Substitutions in an antibody Fv against a bacterial EndoU nuclease domain

The target was a bacterial EndoU nuclease domain-containing protein from Bacillota.

Target sequence: MNIEKTYPNGVRTGNVPHHKTPSKRTGIGQSWFPENWTSKDIETAGQHIASQPNFASAKNGEVIFGDYNGVRVGVIKTDGKIGTIFPDGTKQP

Starting Fv, with heavy (HC) and light (LC) chains each numbered sequentially: VH: EVQLVQSGAEVKKPGSSVKVSCKASGYTFNKGAISWVRQAPGQGLEWMGEIILKYDKTYYAQKFQGRVTITADESTSTAYMELSSLRSEDTAVYYCARYSASEPSFGYWGQGTLVTVSS VL: NFMLTQPHSVSESPGKTVTISCTRSSGSIIDNDVQWYQQRPGSAPTTVIYRYAMRPSGVPDRFSGSIDSSSNSASLTISGLKTEDEADYYCQSADDDLEEFVFGGGTKLTVL

Co-folded model of the target and the binder:
């Protein structure tokens, strides 16, 4: 993993050299939650974002952002439900 | 301001090679990747390959493997794409583009270089 | 490997809304992010959507993106059509098995 930026809250952005997905091989195509976040923390963050009124009205494919425990978190709505949960690689508090 | 400026149009005979240049400015050249994308007249976009300067690594689309060579010269901030054994169906506009923008996509493109292959 | 299939052309009047589809032939549309590019005649493409539905800075909010897993497709929607929106539009994704970027076939939008 190649870290290009670390936000003060511990969110990191970067890339994975030689990743088979071309967009993840260079630049800031990958982002990671703070190292001390567990899979439960990530899941709970996703549920928190999905509880916002704008998630219910969102279309599939839309990204809904919100803050959870000092991290700006994005959730992709997929098939009416929580899809991918990721930290915003372009903006953090 | 980030700019990608390509070499001029070329007319080539079948069986020969062409080398198109792409000079980058207004951006740190060794960050990210330079891709090459072609577009035949009236046709769609077709990714050919890329070079990642920081790792000195090239990737080629399977369709072009063995015929395309992508290189770069960091001292002049210039990438090159060479296509060999040219055929008439290689007539196209060849673009260089950068993917590694902060908004993940091909965010910067050169002006395109028309390569015409005719007998 | 897979293809991204787009309608060849679409047309609509100024002020109206169009939707351009991008259907993935194998694997799932959610496996790899989808970008959308606008290409005006004689010009290089420019990004209008990345990661399914995100707009680059400077792209107006009348451009939007979505996905539909049941049809295995992504869509670009342009509301409040303007004559300057007349262009070719390409979706783009990635093929992890070939380690390549993949473009859709393109859609010609006519604004009449």

Every structure and binding effect here came from computation rather than measurement.

Design 1. We begin with HC Lys57Thr in CDR-H2 and HC Ser102Ala in CDR-H3, a pair predicted to be neutral. Threonine lay against target His18 as lysine had, which suggested that this contact needed no positive charge. Alanine, like serine, only grazed target Ile28 and Thr90. The starting Fv remained the template, meaning the best design so far, on which the next was built.

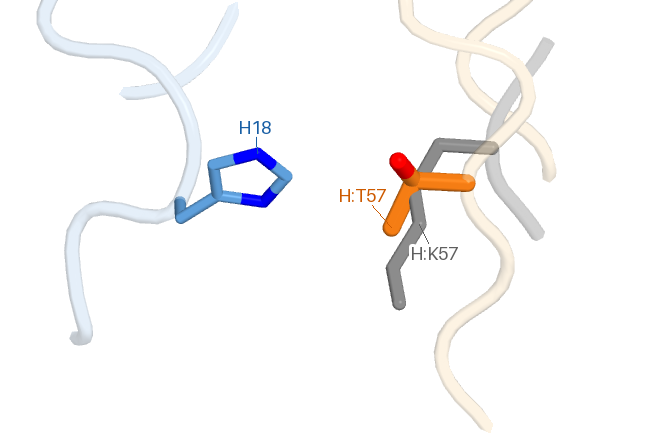
HC Lys57Thr beside target His18, with the old side chain in gray, the new one in orange and the target's residues in blue. Here and below, any dashes link polar atoms that lie close in one sampled model; the description keeps to bonds found in a majority of the models.

Design 2. LC Ala94Gly, in CDR-L3, was predicted to be harmless. Removing the methyl group left only a faint contact with target Pro22, while elsewhere HC Lys54 gained a hydrogen bond to target Asn2. The methyl seemed dispensable, but the template stayed as it was.

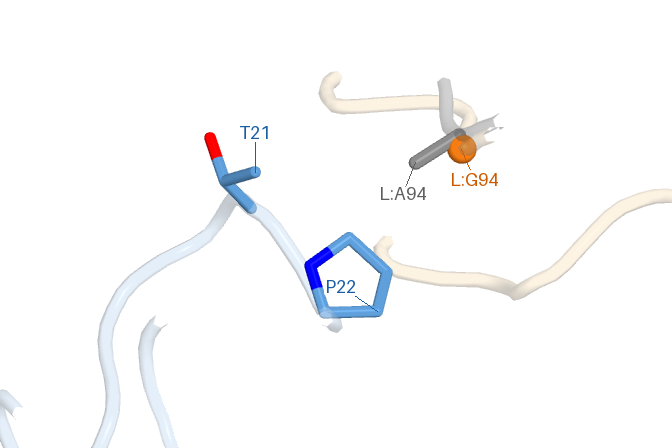
LC Ala94Gly with target Thr21 and Pro22.

Design 3. HC Gly32Ala, in CDR-H1, left predicted binding about the same and was not kept. Both residues merely brushed target Thr26, so the added methyl found little to rest on. A new salt bridge between LC Glu99 and target Arg25 brought no evident advantage.

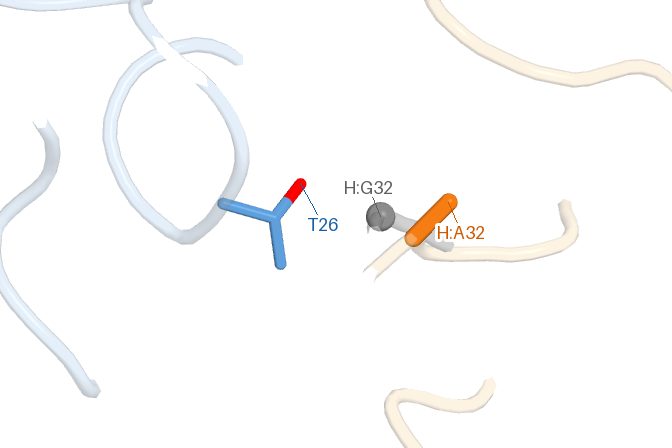
HC Gly32Ala next to target Thr26.

Design 4. HC Tyr99Gly in CDR-H3 and LC Glu100Val in CDR-L3 were together predicted to impair binding. The tyrosine had rested on target Ser23, whereas glycine made no lasting contact. Valine, like glutamate, hardly reached target Pro22. HC Lys54 also lost its salt bridge to target Glu4, and HC Tyr55 its hydrogen bond to target Asn15. Removal of the ring was a plausible cause, though it was not tested alone.

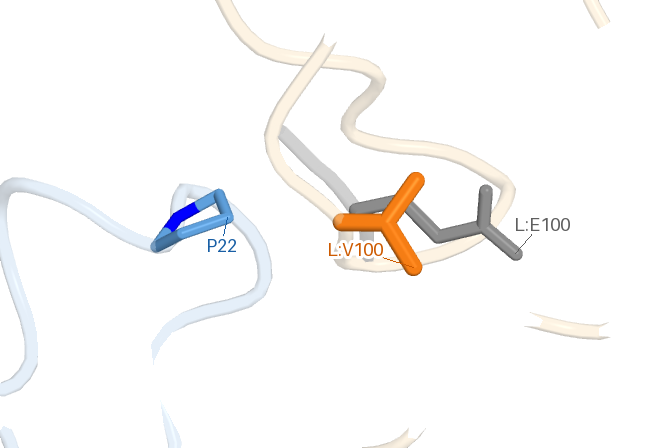
LC Glu100Val near target Pro22.

Design 5. With LC Tyr52Asn and LC Met54Asp, both in CDR-L2, the Fv was predicted to bind more weakly. Tyrosine had leaned on target Ile76, and methionine on target Val63 and Phe65. Asparagine only skimmed target Gly61 and Val63, aspartate scarcely met target Phe65, and the backbone hydrogen bond between LC Ile67 and target Asn60 disappeared. Short polar side chains probably suited this hydrophobic patch poorly.

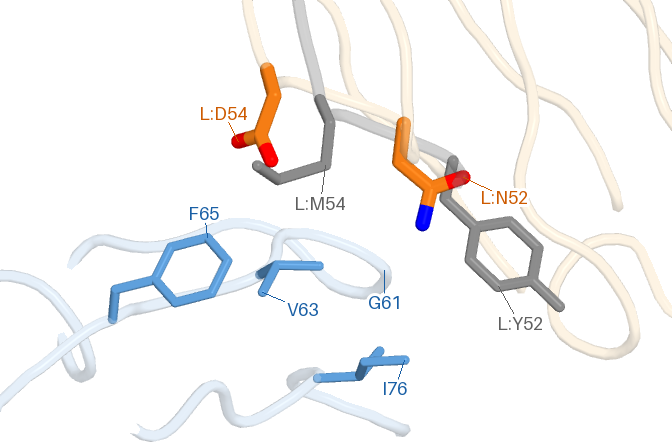
LC Tyr52Asn and LC Met54Asp with target Gly61, Val63, Phe65 and Ile76.

Design 6. Next came HC Leu53Pro in CDR-H2 with LC Met54Phe, a combination inferior by the score. Phenylalanine covered target Val63 and Phe65 as methionine had, and neither residue at HC 53 held a contact. Its neighbors HC Lys54 and Tyr55 lost their bonds to target Glu4 and Asn15, although LC Glu99 gained a salt bridge to target Arg25. Proline may have distorted the loop, or the rigid phenyl ring may have fitted less well.

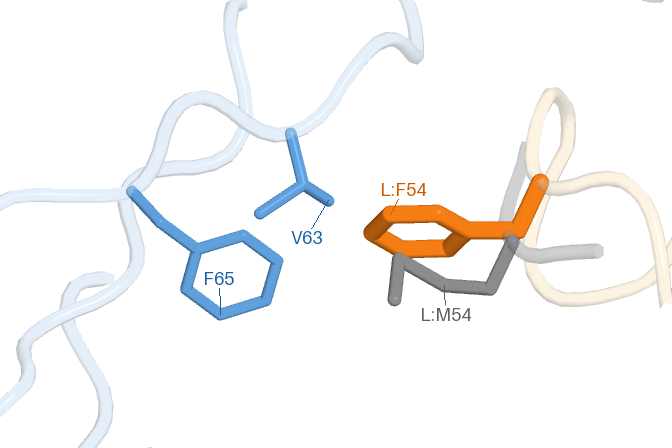
LC Met54Phe beside target Val63 and Phe65.

Design 7. HC Tyr59Asn in CDR-H2, paired with LC Ile30Leu in CDR-L1, was predicted to be harmful. Leucine preserved the contact with target Thr78, but asparagine hardly reached target Arg25, against which the tyrosine had lain. LC Glu99 formed a salt bridge to that arginine, while HC Tyr55 lost its bond to target Asn15. An aromatic ring offers arginine a broad surface, and losing it may have been the greater cost.

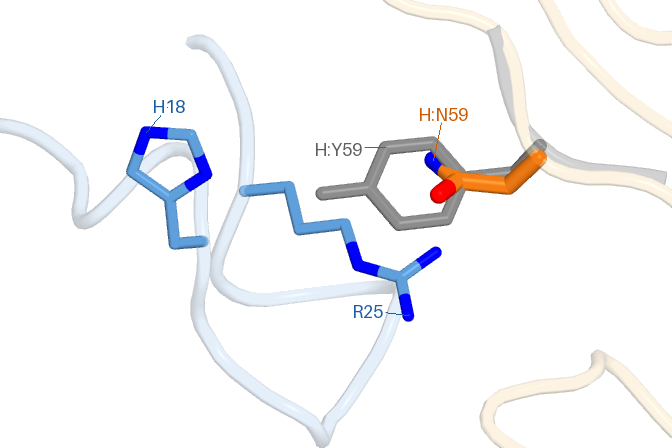
HC Tyr59Asn with target His18 and Arg25.

Design 8. HC Tyr59Gln together with LC Glu99Ile, in CDR-L3, was predicted to be strongly deleterious. Both original residues had engaged target Arg25, the tyrosine by packing and the glutamate through its backbone, and the glutamate had also lain against target Lys20. The variant could not be placed reliably on the target, so its contacts were unknown. Perhaps this basic patch could not spare an aromatic and an acidic partner at once.

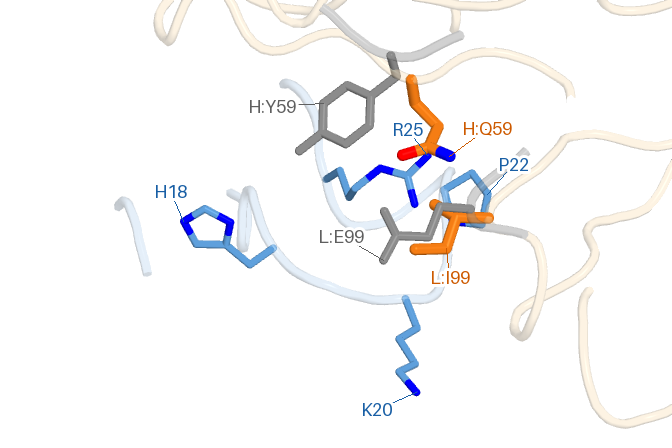
HC Tyr59Gln and LC Glu99Ile with target His18, Lys20, Pro22 and Arg25.

Design 9. HC Tyr99Lys and, in CDR-L2, LC Ala53Arg were predicted to impair binding severely. In the template, the tyrosine met target Ser23 and the alanine met target Glu62. No trustworthy arrangement emerged for the variant. Two long, positive side chains may have been hard to accommodate, even with a glutamate near one of them.

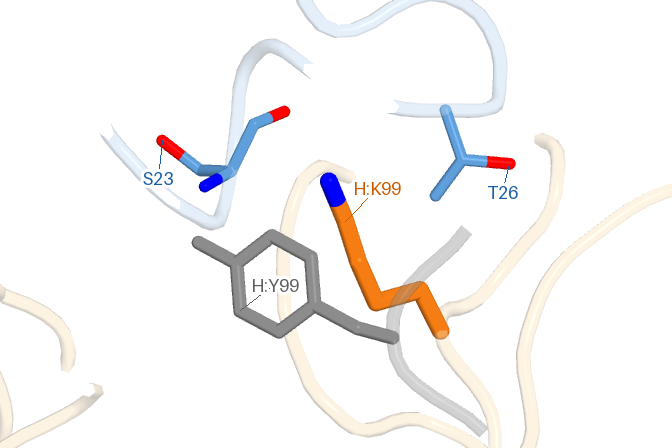
HC Tyr99Lys, overlaid on the template's pose, with target Ser23 and Thr26.

Design 10. Combining HC Lys57Thr with LC Ala94Gly was predicted to be neutral. Threonine again held the contact with target His18, and glycine again drew away from target Pro22. This agreed with designs 1 and 2, and the starting Fv was still the template.

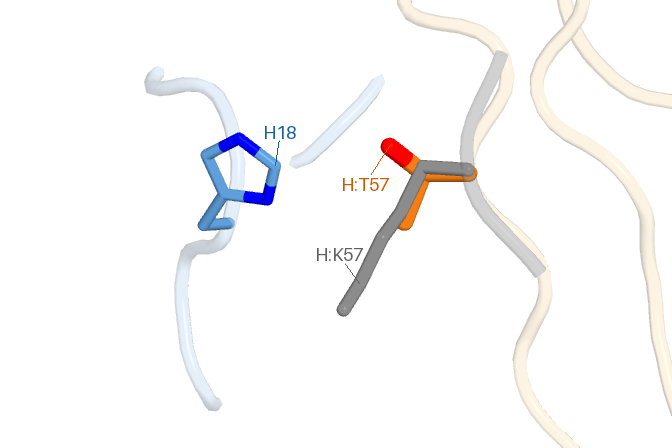
HC Lys57Thr next to target His18.

Design 11. Combining HC Lys57Thr with LC Asn32Asp, in CDR-L1, was predicted to be deleterious. Threonine stayed on target His18, and aspartate, like asparagine, only brushed target Thr21. HC Tyr55 lost its hydrogen bonds to target Asn2 and Asn15, while other contacts formed, including LC Arg51 against target Ile76. Since the threonine had been tolerated twice, suspicion fell on the added negative charge, though its own contacts offered no explanation.

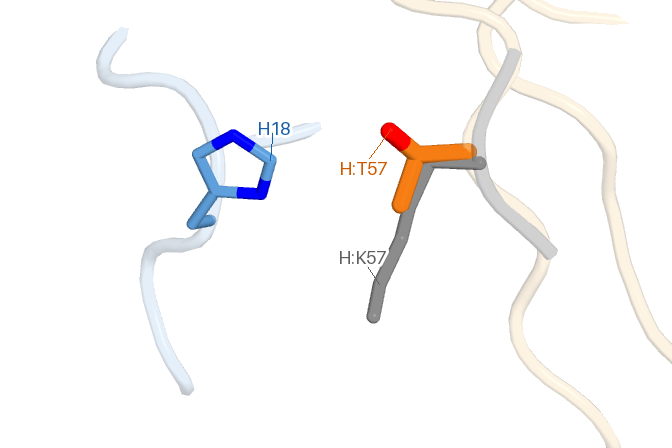
Target His18 alongside HC Lys57Thr.

Design 12. HC Ser102Ala and HC Phe106Gln, both in CDR-H3, were predicted to improve binding. The pose shifted, and the alanine left the fringe of target Ile28 and Thr90 to lie against target Glu4 and hydrogen-bond to it through its backbone. Neither residue at HC 106 made a stable contact. Among other changes, HC Glu50 gained a hydrogen bond to target Thr26, HC Lys54 traded target Glu4 for Asn2, and HC Tyr55 released target Asn15, so those two old bonds appeared inessential. The alanine had brought no gain in design 1, hinting that glutamine helped the loop rearrange, but neither was tested alone. Both entered the template.

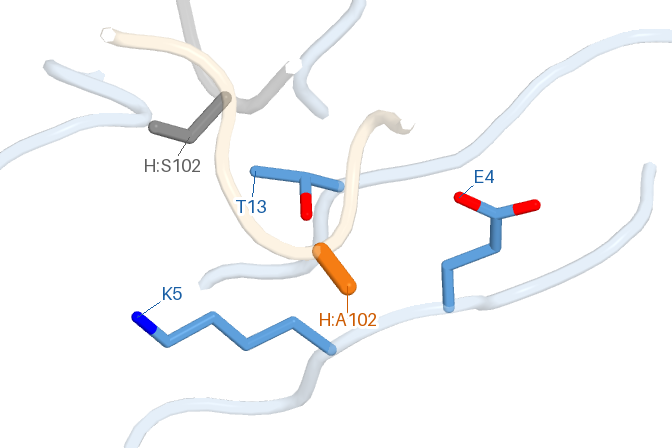
HC Ser102Ala with target Glu4, Lys5 and Thr13, the earlier binder overlaid on this design's pose.

Design 13. LC Phe101Ile, in CDR-L3, was predicted to be very harmful. The phenylalanine had spanned target Pro22, Ser23 and Ile28, whereas isoleucine reached only the proline. HC Glu50 lost its bond to target Thr26 and LC Tyr50 came away from target Ile28, and new packing elsewhere did not compensate. Hydrophobicity alone was apparently insufficient without the breadth of the ring.

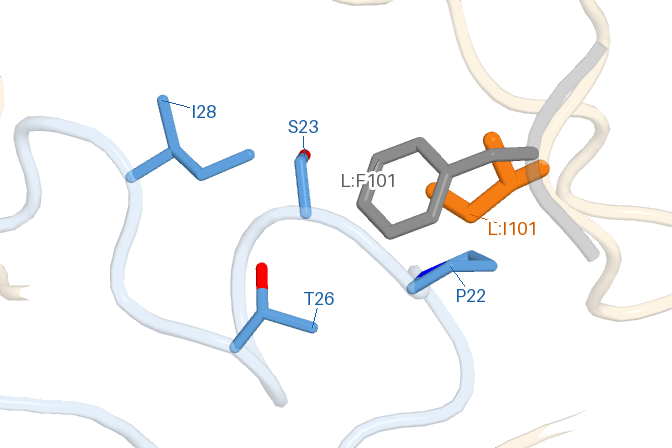
LC Phe101Ile with target Pro22, Ser23, Thr26 and Ile28.

Design 14. With HC Tyr55Leu in CDR-H2 and LC Asp95Lys in CDR-L3, the Fv was far inferior by the score. Leucine kept the tyrosine's contact with target Pro17 but exchanged target Asn2 for His18. Lysine lost the aspartate's faint contact with target Pro22. Nearby, LC Asp96 stopped packing against target Thr21, and HC Glu50 lost its bond to target Thr26. The missing ring, the charge reversal or both could have been responsible.

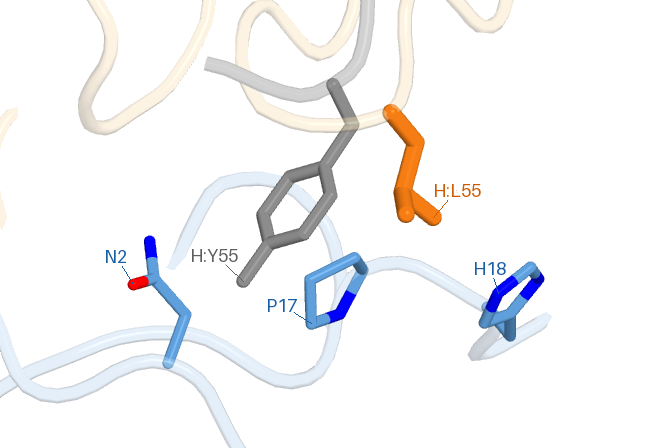
HC Tyr55Leu with target Asn2, Pro17 and His18.

Design 15. HC Pro104Gln, in CDR-H3, was predicted to be beneficial. Proline had rested on target Thr90. Glutamine instead lay against target Thr13, Gly29 and Gly89 and hydrogen-bonded to the backbone of target Gln30. Glycines leave the main chain accessible, which probably suited a longer side chain ending in an amide. The substitution was carried forward.

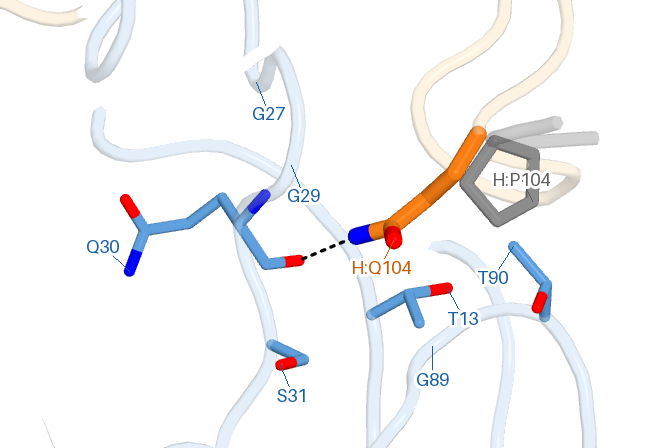
HC Pro104Gln among target Thr13, Gly29, Gln30, Gly89 and Thr90.

Design 16. When LC Phe101Ile was made on this template, the Fv was predicted to bind much more weakly. Isoleucine again kept target Pro22 and gave up Ser23 and Ile28. Despite new CDR-H2 contacts with target Pro17, hydrogen bonds from HC Glu50 to target Thr26 and from HC Tyr99 to the backbone of target Gly29 vanished. The ring thus seemed to support heavy-chain contacts as well as its own.

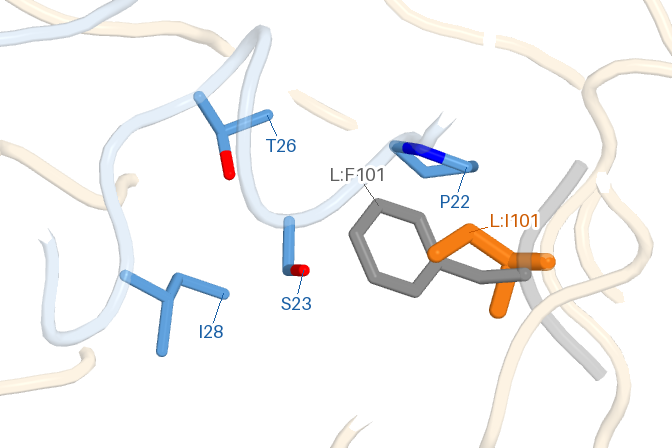
Target Pro22, Ser23, Thr26 and Ile28 around LC Phe101Ile.

Design 17. HC Lys54Arg and HC Lys57Asp, both in CDR-H2, were predicted to be harmless. The hydrogen bond to target Asn2 and the packing against target His18, respectively, dwindled to glancing contacts. Neither lysine therefore appeared to contribute much, and the template was unchanged.

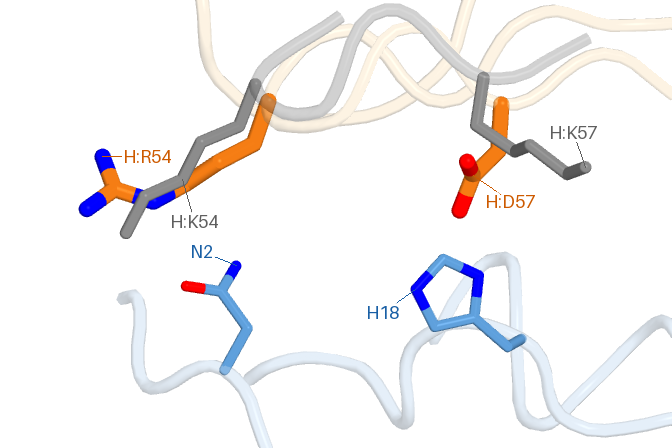
HC Lys54Arg and HC Lys57Asp with target Asn2 and His18.

Design 18. HC Gly107Phe in CDR-H3, together with LC Ala94Gly, was superior by the score. Phenylalanine just reached target Ile28, where glycine had made no lasting contact, and LC Gly94 again only grazed target Pro22. These slight contacts did not explain the gain. The earlier neutrality of LC Ala94Gly pointed toward the phenylalanine, although that evidence came from a different template. Both substitutions were kept.

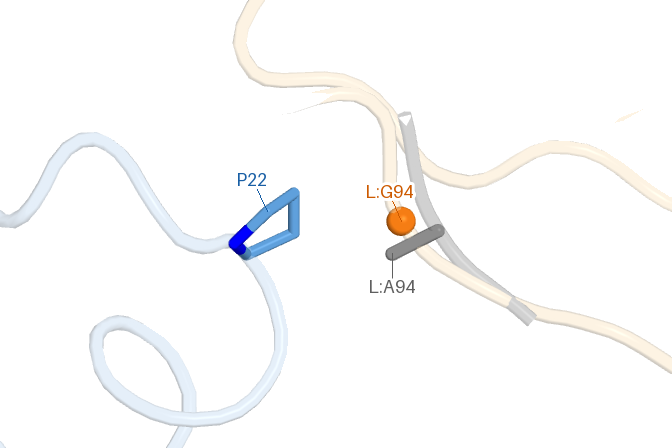
LC Ala94Gly beside target Pro22.

Design 18 was the best overall: VH: EVQLVQSGAEVKKPGSSVKVSCKASGYTFNKGAISWVRQAPGQGLEWMGEIILKYDKTYYAQKFQGRVTITADESTSTAYMELSSLRSEDTAVYYCARYSAAEQSQFYWGQGTLVTVSS VL: NFMLTQPHSVSESPGKTVTISCTRSSGSIIDNDVQWYQQRPGSAPTTVIYRYAMRPSGVPDRFSGSIDSSSNSASLTISGLKTEDEADYYCQSGDDDLEEFVFGGGTKLTVL

It carried HC Ser102Ala, Pro104Gln, Phe106Gln and Gly107Phe, plus LC Ala94Gly. Its interface was modelled with confidence, and it was predicted to bind far more tightly than the starting Fv.

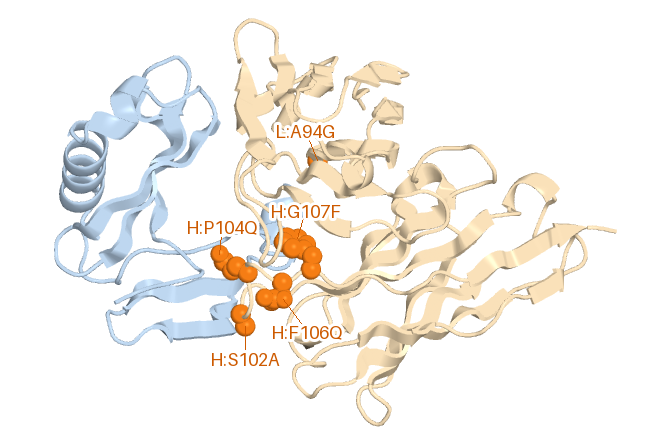
The whole final complex, with the target in pale blue, the binder in pale orange and side chains that differ from the start as orange spheres.

So what did this target want from a binder? Most clearly, the predictions favored a broad aromatic ring at LC 101, across target Pro22, Ser23 and Ile28, and a glutamine at HC 104, reaching the backbone of target Gln30. They also favored a small alanine at HC 102, against target Glu4, together with glutamine at HC 106, and probably phenylalanine at HC 107. On the less certain evidence of paired substitutions, they favored tyrosines at HC 55, 59 and 99, glutamate at LC 99 beside target Lys20 and Arg25, and hydrophobic methionine at LC 54 over target Val63 and Phe65. HC Glu50, never varied, bonded to target Arg25 and Thr26 in the final model.

HC 32, 54 and 57 and LC 94 appeared tolerant of the changes tried. The predictions argued against replacing the contacting rings with non-aromatic residues, putting short polar side chains on the hydrophobic patch and, more tentatively, introducing or reversing charge at HC 99 or LC 32, 53 and 95.